# Editing a nanobody against DsrE

The target is the archaeal sulfur reduction protein DsrE.

Target sequence: MNQTDFYLLGEVMKNIAVIIRNSPFNTIKNSEGLRMSVGLTLKDDKVTVVFMDNGVWSATKLNPEVINAPDTEKQFSALKMLNCKIIADAQSLEERNISKTLDFITIKNREEISKLIAESDIVIPF

Starting nanobody, numbered sequentially along the chain: QVQLQESGGGLVQAGGSLRLSCAASGTGSRILFSGWYRQAPGKERELVAGIKISGRTKYADSVKGRFTISRDNAKNTVYLQMNSLKPEDTAVYYCAVLVQSRWYSDDLFNYWGQGTQVTVSS

The predicted pose of the binder on its target:
Amino acid sequence: MNQTDFYLLGEVMKNIAVIIRNSPFNTIKNSEGLRMSVGLTLKDDKVTVVFMDNGVWSATKLNPEVINAPDTEKQFSALKMLNCKIIADAQSLEERNISKTLDFITIKNREEISKLIAESDIVIPF
Amino acid sequence: QVQLQESGGGLVQAGGSLRLSCAASGTGSRILFSGWYRQAPGKERELVAGIKISGRTKYADSVKGRFTISRDNAKNTVYLQMNSLKPEDTAVYYCAVLVQSRWYSDDLFNYWGQGTQVTVSS
Repeated sequence: MNQTDFYLLGEVMKNIAVIIRNSPFNTIKNSEGLRMSVGLTLKDDKVTVVFMDNGVWSATKLNPEVINAPDTEKQFSALKMLNCKIIADAQSLEERNISKTLDFITIKNREEISKLIAESDIVIPF
Repeated sequence: QVQLQESGGGLVQAGGSLRLSCAASGTGSRILFSGWYRQAPGKERELVAGIKISGRTKYADSVKGRFTISRDNAKNTVYLQMNSLKPEDTAVYYCAVLVQSRWYSDDLFNYWGQGTQVTVSS
């Protein structure tokens, strides 16, 4: 065990950015990212979920049967209950002509998201 | 299926105290998080205090130092001790829990109480 490992053992809470870039269609990856975010928040880490690129489709109202993907309503309900911040990238939304998102999701620009990522202790891509 | 029974609300003068209780039945499920939320007329529901399965707590800035959340795991009951009450604390208070099903470790369910009125008169 090196000194870096001892330092990490002393941390109480970590700022974690979970970046979801994959499309929600025909996949479980988005639901896996949301489920991990719930688990990390329950383990006392500060988690921010960020939808970028094709991941921003998860910030819209979707029918699980139509998109052939798991229903994420339970994960969103848990994240809301836990006051976990959920962000969608404004540029990715504009590029996809998405004008309406779920009301609990915060829209931020690329500069704000870059700052959030730079300030995070851990970044987990999905 | 979990059911929540809230009690302890009522009318109290400013500066007074109340203790809210939330008893959970359906003990086959593991409670991961318990929270007290409030909603005043015309406002959005907000988290007042929460306690995670780890025992770590969280409070809204407006209630820090005045409210204390606690739990009795043997009774599956969560309490909110509300001291130094102010008229702006007037709201319907809701208990809610996030539970993990014993049958599926990844299945999460949330349950909400019906709410209890707290009214703080000046």

All structures and binding changes here are computed predictions, and none has been measured.

## 1. F33->S, S54->G, R56->M, L108->I

In the starting nanobody, F33 (CDR1) rests on target M81 and L82. S54 and R56 (CDR2) hold target D44 by a hydrogen bond and a salt bridge, respectively, while L108 (CDR3) grazes target V38, K74 and A78.

Computed binding drops sharply, and no reliable pose emerges. Losing an aromatic contact along with both of those polar links could explain it.

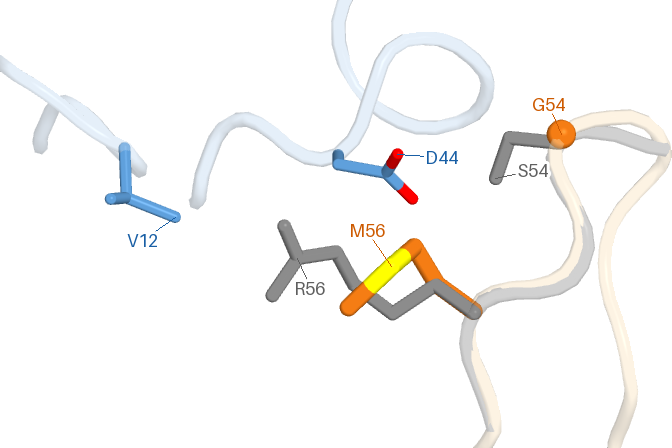
R56->M and S54->G on the parent's pose near V12 and D44, with old side chains gray, new ones orange and target residues blue. Throughout, dashed lines are the polar contacts of just the one model drawn; only those that persist from model to model count as bonds in the text.

## 2. R56->S, D107->E, L108->V

R56 pairs with target D44, D107 in CDR3 has no lasting partner, and L108 skims the target helices.

Predicted binding is essentially unchanged, so the parent sequence stays. S56 hydrogen-bonds to target D44, E107 forms a salt bridge with target K74, and V108 remains peripheral. Arginine's charge seems dispensable, although the new bridge could mask a loss.

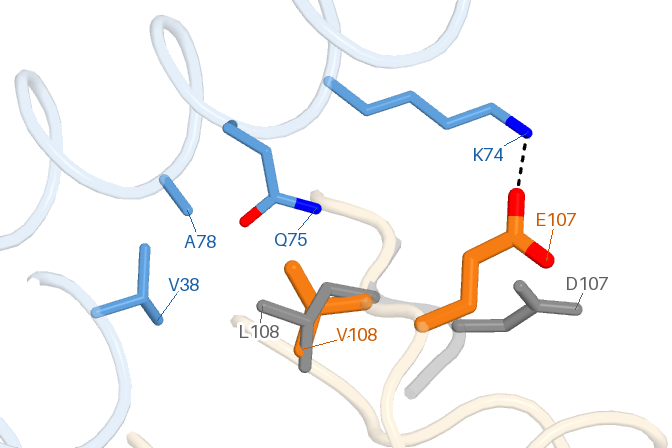
L108->V and D107->E beside target V38, K74, Q75 and A78.

## 3. L32->I, S54->T, F109->L

L32 in CDR1 leans on target L42, S54 bonds to target D44, and F109 in CDR3 lies against target K74.

The mutant is predicted to bind more weakly. Its placement is uncertain, so contacts cannot tell us why these conservative edits fare poorly together.

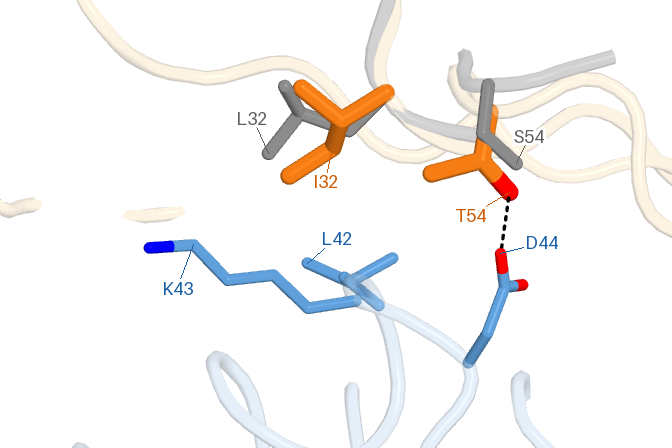
S54->T and L32->I near target L42, K43 and D44.

## 4. R56->D, A96->F, L98->M, D106->S

R56 and D106 form salt bridges with target D44 and R35, respectively. In CDR3, A96 brushes target M81, and L98 nestles among target A78, M81 and L82.

This combination ranks far worse and has no dependable pose. Both bridges are forfeited, D56 would face another acid, and phenylalanine may crowd the hydrophobic patch.

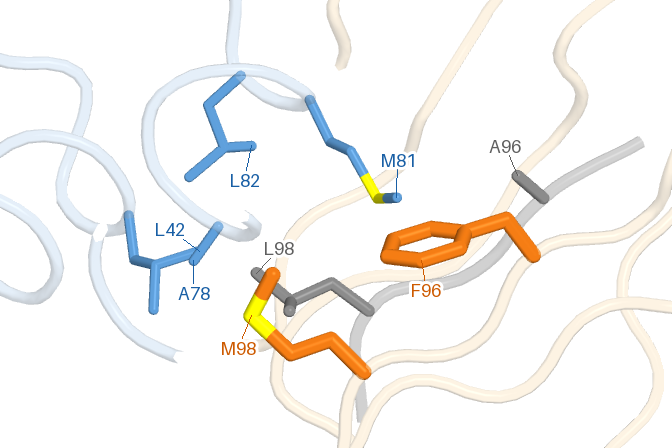
L98->M and A96->F by target L42, A78, M81 and L82.

## 5. F33->D, L98->F, L108->R

F33 and L98 share target M81 and L82, with L108 at the margin near target A78.

The edits are predicted to be very damaging, and the binder finds no convincing position. Charges beside greasy side chains are probably costly, since they shed water without gaining a partner.

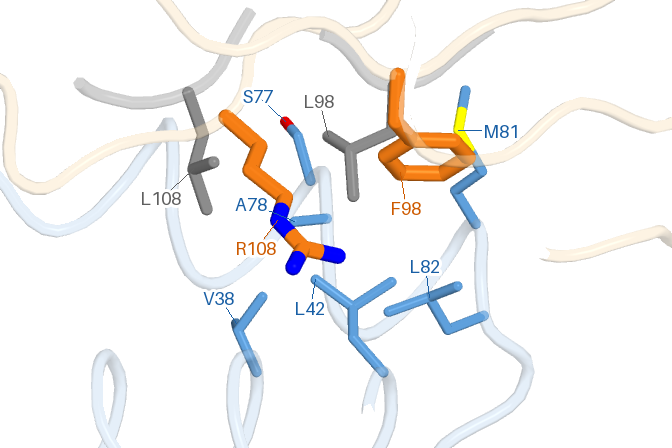
L98->F and L108->R on the parent's pose, around target V38, L42, A78, M81 and L82.

## 6. K52->N, R56->Y, V97->I, L98->W

K52 in CDR2 bonds to the backbone of target T41 and, like R56, pairs with target D44. V97 just reaches target M81, which L98 covers.

Computed binding goes down. N52 bonds to the backbone of target K43, Y56 reaches target E11 and M13, and I97 loses touch. W98 adds target L42 to leucine's contacts, but binder F33 and N110 come off M81, suggesting that the large ring displaces useful packing.

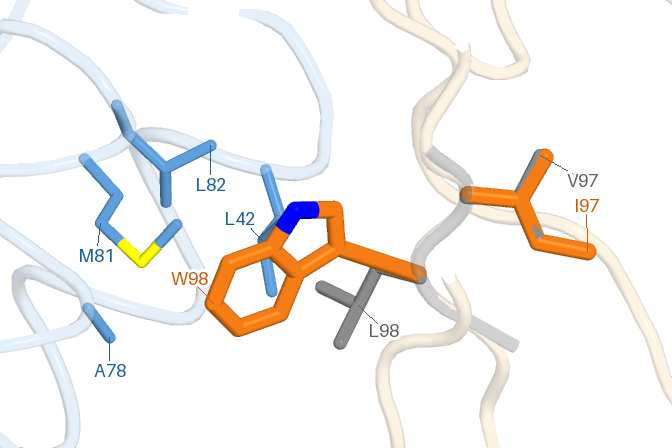
L98->W and V97->I near target L42, A78, M81 and L82, with the old binder laid onto the new pose.

## 7. K52->L, L108->V, F109->N

K52 engages target T41 and D44, L108 makes only glancing contact, and F109 rests on target K74.

This mutant is predicted to bind more tightly and becomes the parent sequence. L52 packs against target L42 and D44, N109 hydrogen-bonds to target K74, and V108 stays marginal. Binder R56 gives up its D44 salt bridge and touches target M13, while binder D107 pairs with target R35. Leucine plausibly suits the nonpolar L42, and an amide the lysine's tip, though their effects cannot be separated.

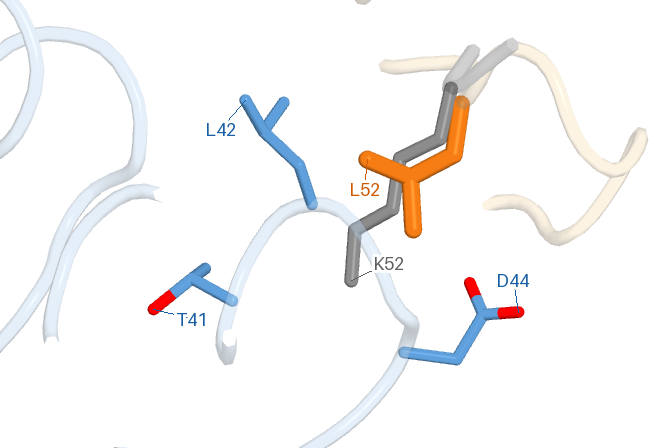
K52->L beside target T41, L42 and D44.

## 8. L98->H, V108->D, N110->L, Y111->R

All four sit in CDR3. L98 and N110 contact target M81, and N110 also bonds to target S77. V108 skims target V38 and L42, while Y111 has no steady partner.

Predicted binding falls steeply, with no trustworthy pose. Polar replacements for L98 and V108 likely suit this hydrophobic surface badly.

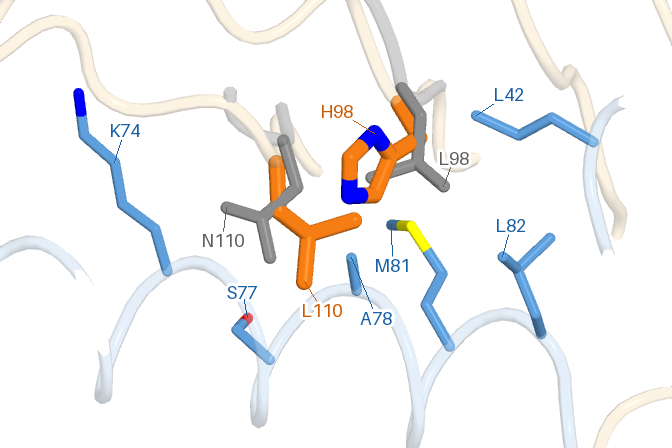
L98->H and N110->L on the parent's pose, near target S77, A78, M81 and L82.

## 9. L52->Y, R56->V, A96->V, D106->V

L52 lies on target L42 and D44, and R56 touches target M13 and bonds to D44's backbone. A96 borders target M81, and D106 pairs with target R35.

The result ranks much worse, and its binding mode is unresolved. Valines cannot replace those polar links, and extra bulk at 52 or 96 may not fit.

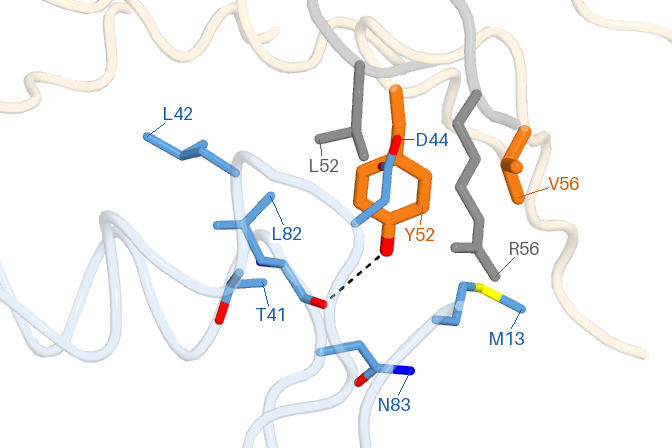
L52->Y and R56->V near target M13, T41, L42 and D44.

## 10. R56->K, A96->F, N110->A

R56 spans target M13 and D44. A96 and N110 flank target M81, with N110 bonded to target S77.

Much weaker binding is predicted, without a credible pose. Every mutant enlarging A96 has fared badly, hinting at limited room, though none changes it alone.

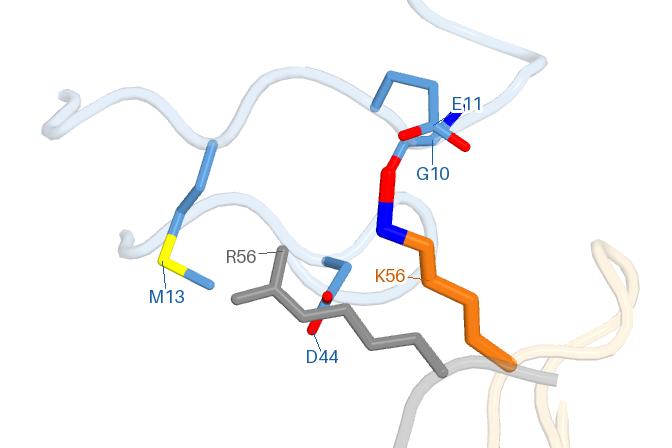
R56->K near target G10, E11, M13 and D44.

## 11. L32->D, R56->Y, S101->K, N110->S

L32 touches target L42, R56 contacts target M13 and D44, and N110 contacts target S77 and M81. S101 in CDR3 has no stable contact.

The set is predicted to be tolerated, and the parent sequence is kept. D32, Y56 and S110 retain the packing, and K101 stays free. The hydrogen bonds from 56 and 110 disappear, as does binder D107's bridge to target R35, so these links appear negotiable.

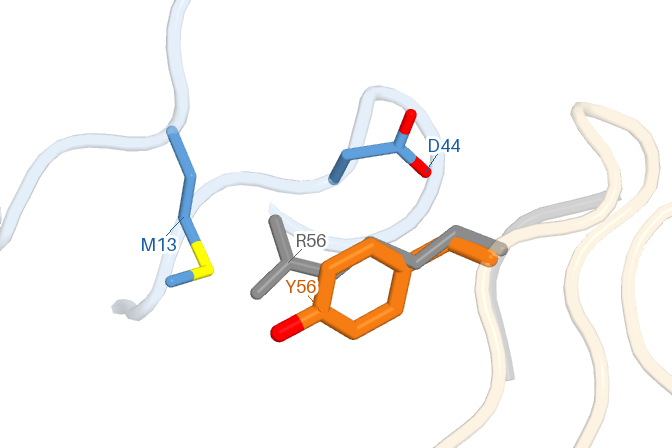
R56->Y against target M13 and D44.

## 12. S54->T, R56->S, S105->P, N110->S

S54 and R56 both bond to target D44, and N110 bonds to target S77 while touching M81. S105 in CDR3 has no regular partner.

Computed binding goes up, and all four edits enter the parent sequence. S56 hydrogen-bonds to target D44, T54 only brushes it, and S110 keeps just the M81 contact. The contacts do not explain the gain. P105 makes no steady contact but might stiffen the loop favorably.

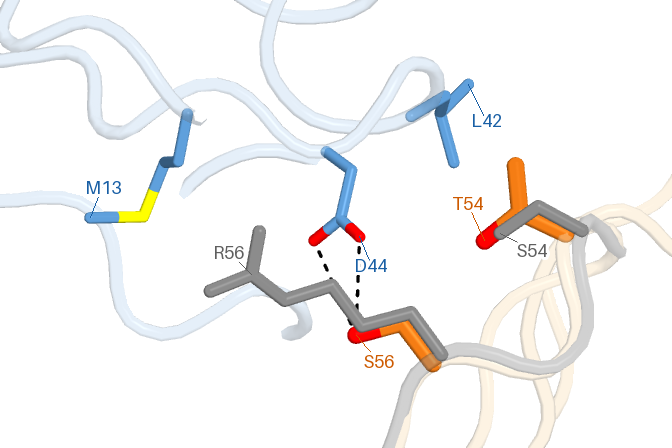
R56->S and S54->T near target M13, L42 and D44.

## 13. K58->T, W103->Y, D107->E

K58 in CDR2 grazes target T41 and L82, while W103 in CDR3 has no steady contact. D107 pairs with target R35 but also lies near the acidic target D71.

The mutant ranks about level and is not adopted. T58 and Y103 have no lasting partners, and binder T54 bonds to target D44. E107 switches to target K74 while remaining near D71, apparently an even trade.

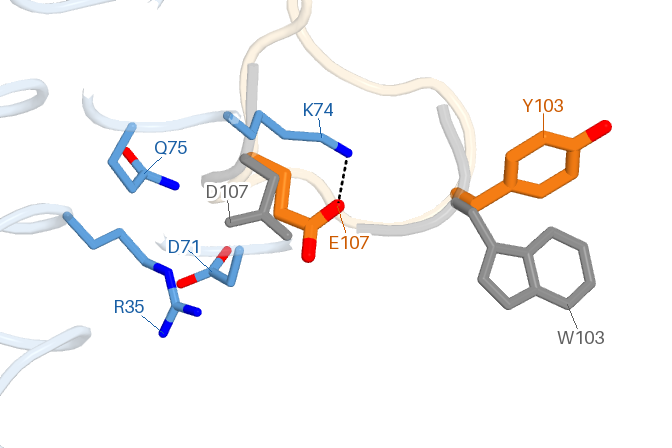
D107->E and W103->Y with target R35, D71, K74 and Q75.

## 14. L32->R, T54->I, V97->T, D107->N

L32 contacts target L42, and T54 skims it and D44. V97 grazes target M81, and D107 sits between target R35 and D71.

Computed binding holds steady, leaving the parent sequence in place. R32 and T97 keep their predecessors' contacts, I54 packs against target K43 and D44, and binder K58 pairs with D44. N107 hydrogen-bonds to R35, perhaps offsetting the lost salt bridge by removing repulsion from D71.

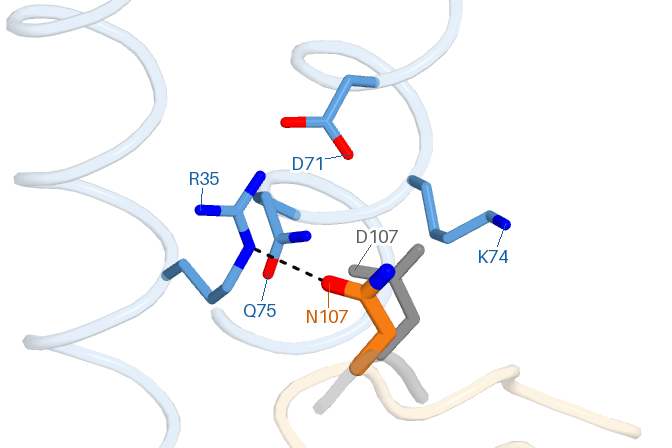
D107->N among target R35, D71, K74 and Q75.

## 15. T54->G, S56->D, D106->E, Y111->R

T54 lies beside target D44, to which S56 bonds. D106 and Y111 lightly touch target R35 and M81, respectively.

This mutant is predicted to bind far more weakly. D56 puts a negative charge next to D44, a likely penalty. G54 loses contact, R111 stays marginal, and binder N109 releases target K74. New salt bridges from binder E106 to R35 and binder K58 to D44 do not rescue it.

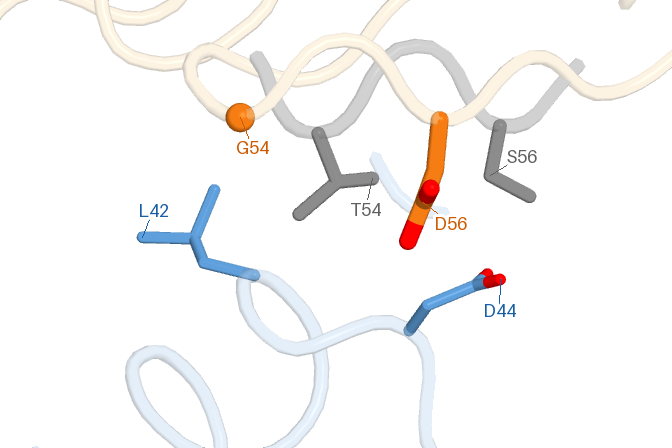
S56->D and T54->G near target L42 and D44.

## 16. L32->V, L52->I, N109->K

L32 and L52 both pack against target L42, and N109 bonds to target K74.

These edits are predicted to be damaging. V32 and I52 preserve the packing, but K109 has no steady partner. A lysine cannot accept K74's hydrogen bond and may be repelled, making it the likeliest cause.

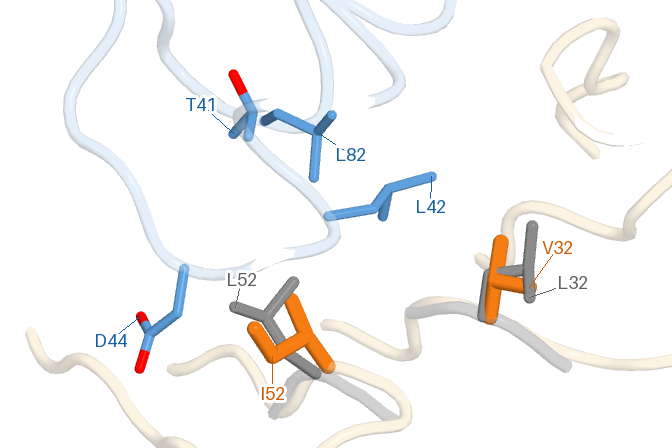
L52->I and L32->V around target T41, L42, D44 and L82.

## 17. L32->A, L52->A, T54->S

L32 and L52 cover target L42, while L52 and, more faintly, T54 touch target D44.

Predicted binding barely moves, and the parent sequence stands. A32 still reaches L42, A52 only grazes D44, and S54 bonds to D44, possibly compensating. Binder N109 loses its bond to target K74, so neither that bond nor leucine at 52 looks essential.

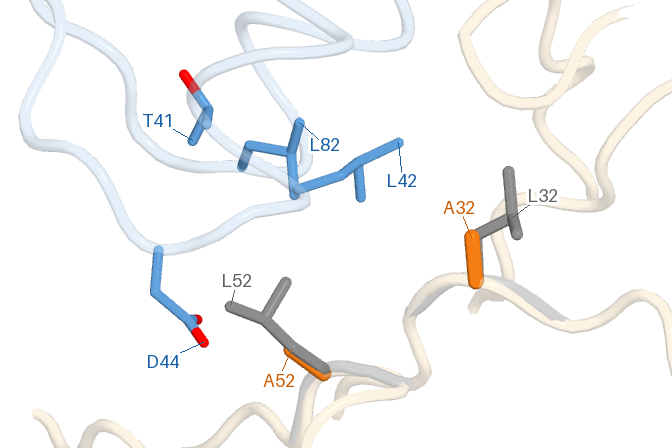
L32->A and L52->A around target T41, L42, D44 and L82.

## 18. S56->V, L98->D, D106->E

S56 bonds to target D44, L98 sits among target A78, M81 and L82, and D106 brushes target R35.

Computed binding goes down heavily, with no settled pose. Burying aspartate in the hydrophobic patch is a probable cause, and valine also removes the hydroxyl serving D44.

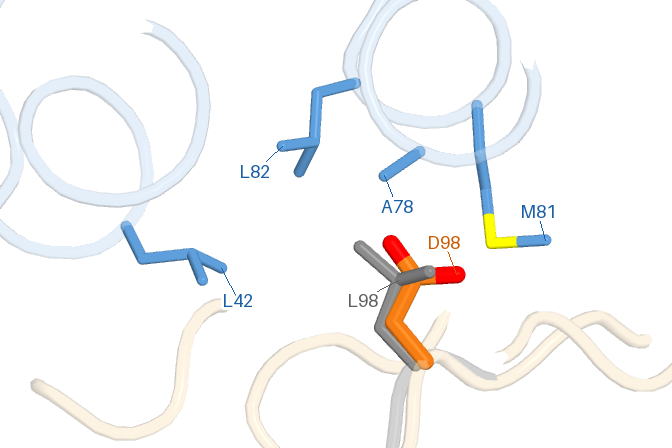
L98->D on the parent's pose, beside target L42, A78, M81 and L82.

## What DsrE wants from a binder

The best design is mutant 12, which carries K52->L, S54->T, R56->S, S105->P, L108->V, F109->N and N110->S. It ranks far better than the start, with a moderately confident predicted interface.

Final sequence: QVQLQESGGGLVQAGGSLRLSCAASGTGSRILFSGWYRQAPGKERELVAGILITGSTKYADSVKGRFTISRDNAKNTVYLQMNSLKPEDTAVYYCAVLVQSRWYPDDVNSYWGQGTQVTVSS

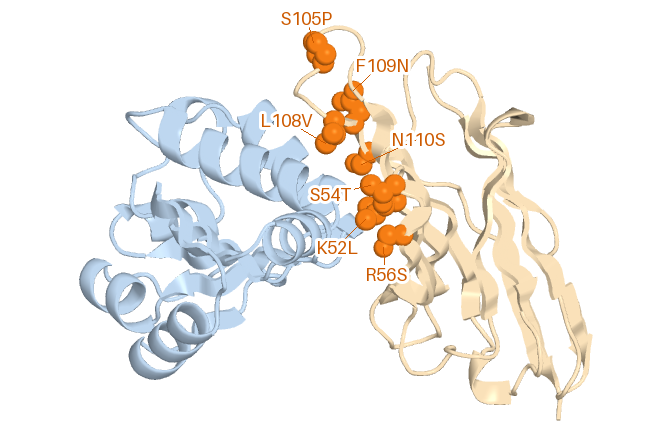
The final complex, target pale blue and binder pale orange, with side chains that differ from the start as orange spheres.

The predictions favor hydrophobic coverage of target A78, M81 and L82. Binder F33 and L98 supply it, with a small A96, S110 and framework W112 around M81. Framework Y37 bonds to M81's backbone, and framework L47 rests on target N83. Every mutant altering 33, 96 or 98 ranks worse, though always with other edits present.

Around the edge, they favor leucine or alanine at binder 52 near target L42 and D44, serine at 56 for D44, and asparagine at 109 for target K74. Binder 107 accepts an acid or amide near target R35 and K74, and 32 takes varied side chains. Binder D106 is worth keeping, since every mutant replacing it ranks far worse.

The predictions argue against extra bulk at binder 96 or 98, charges at 33, 98 or 108, an acid at 56 facing target D44, and lysine at 109 facing target K74.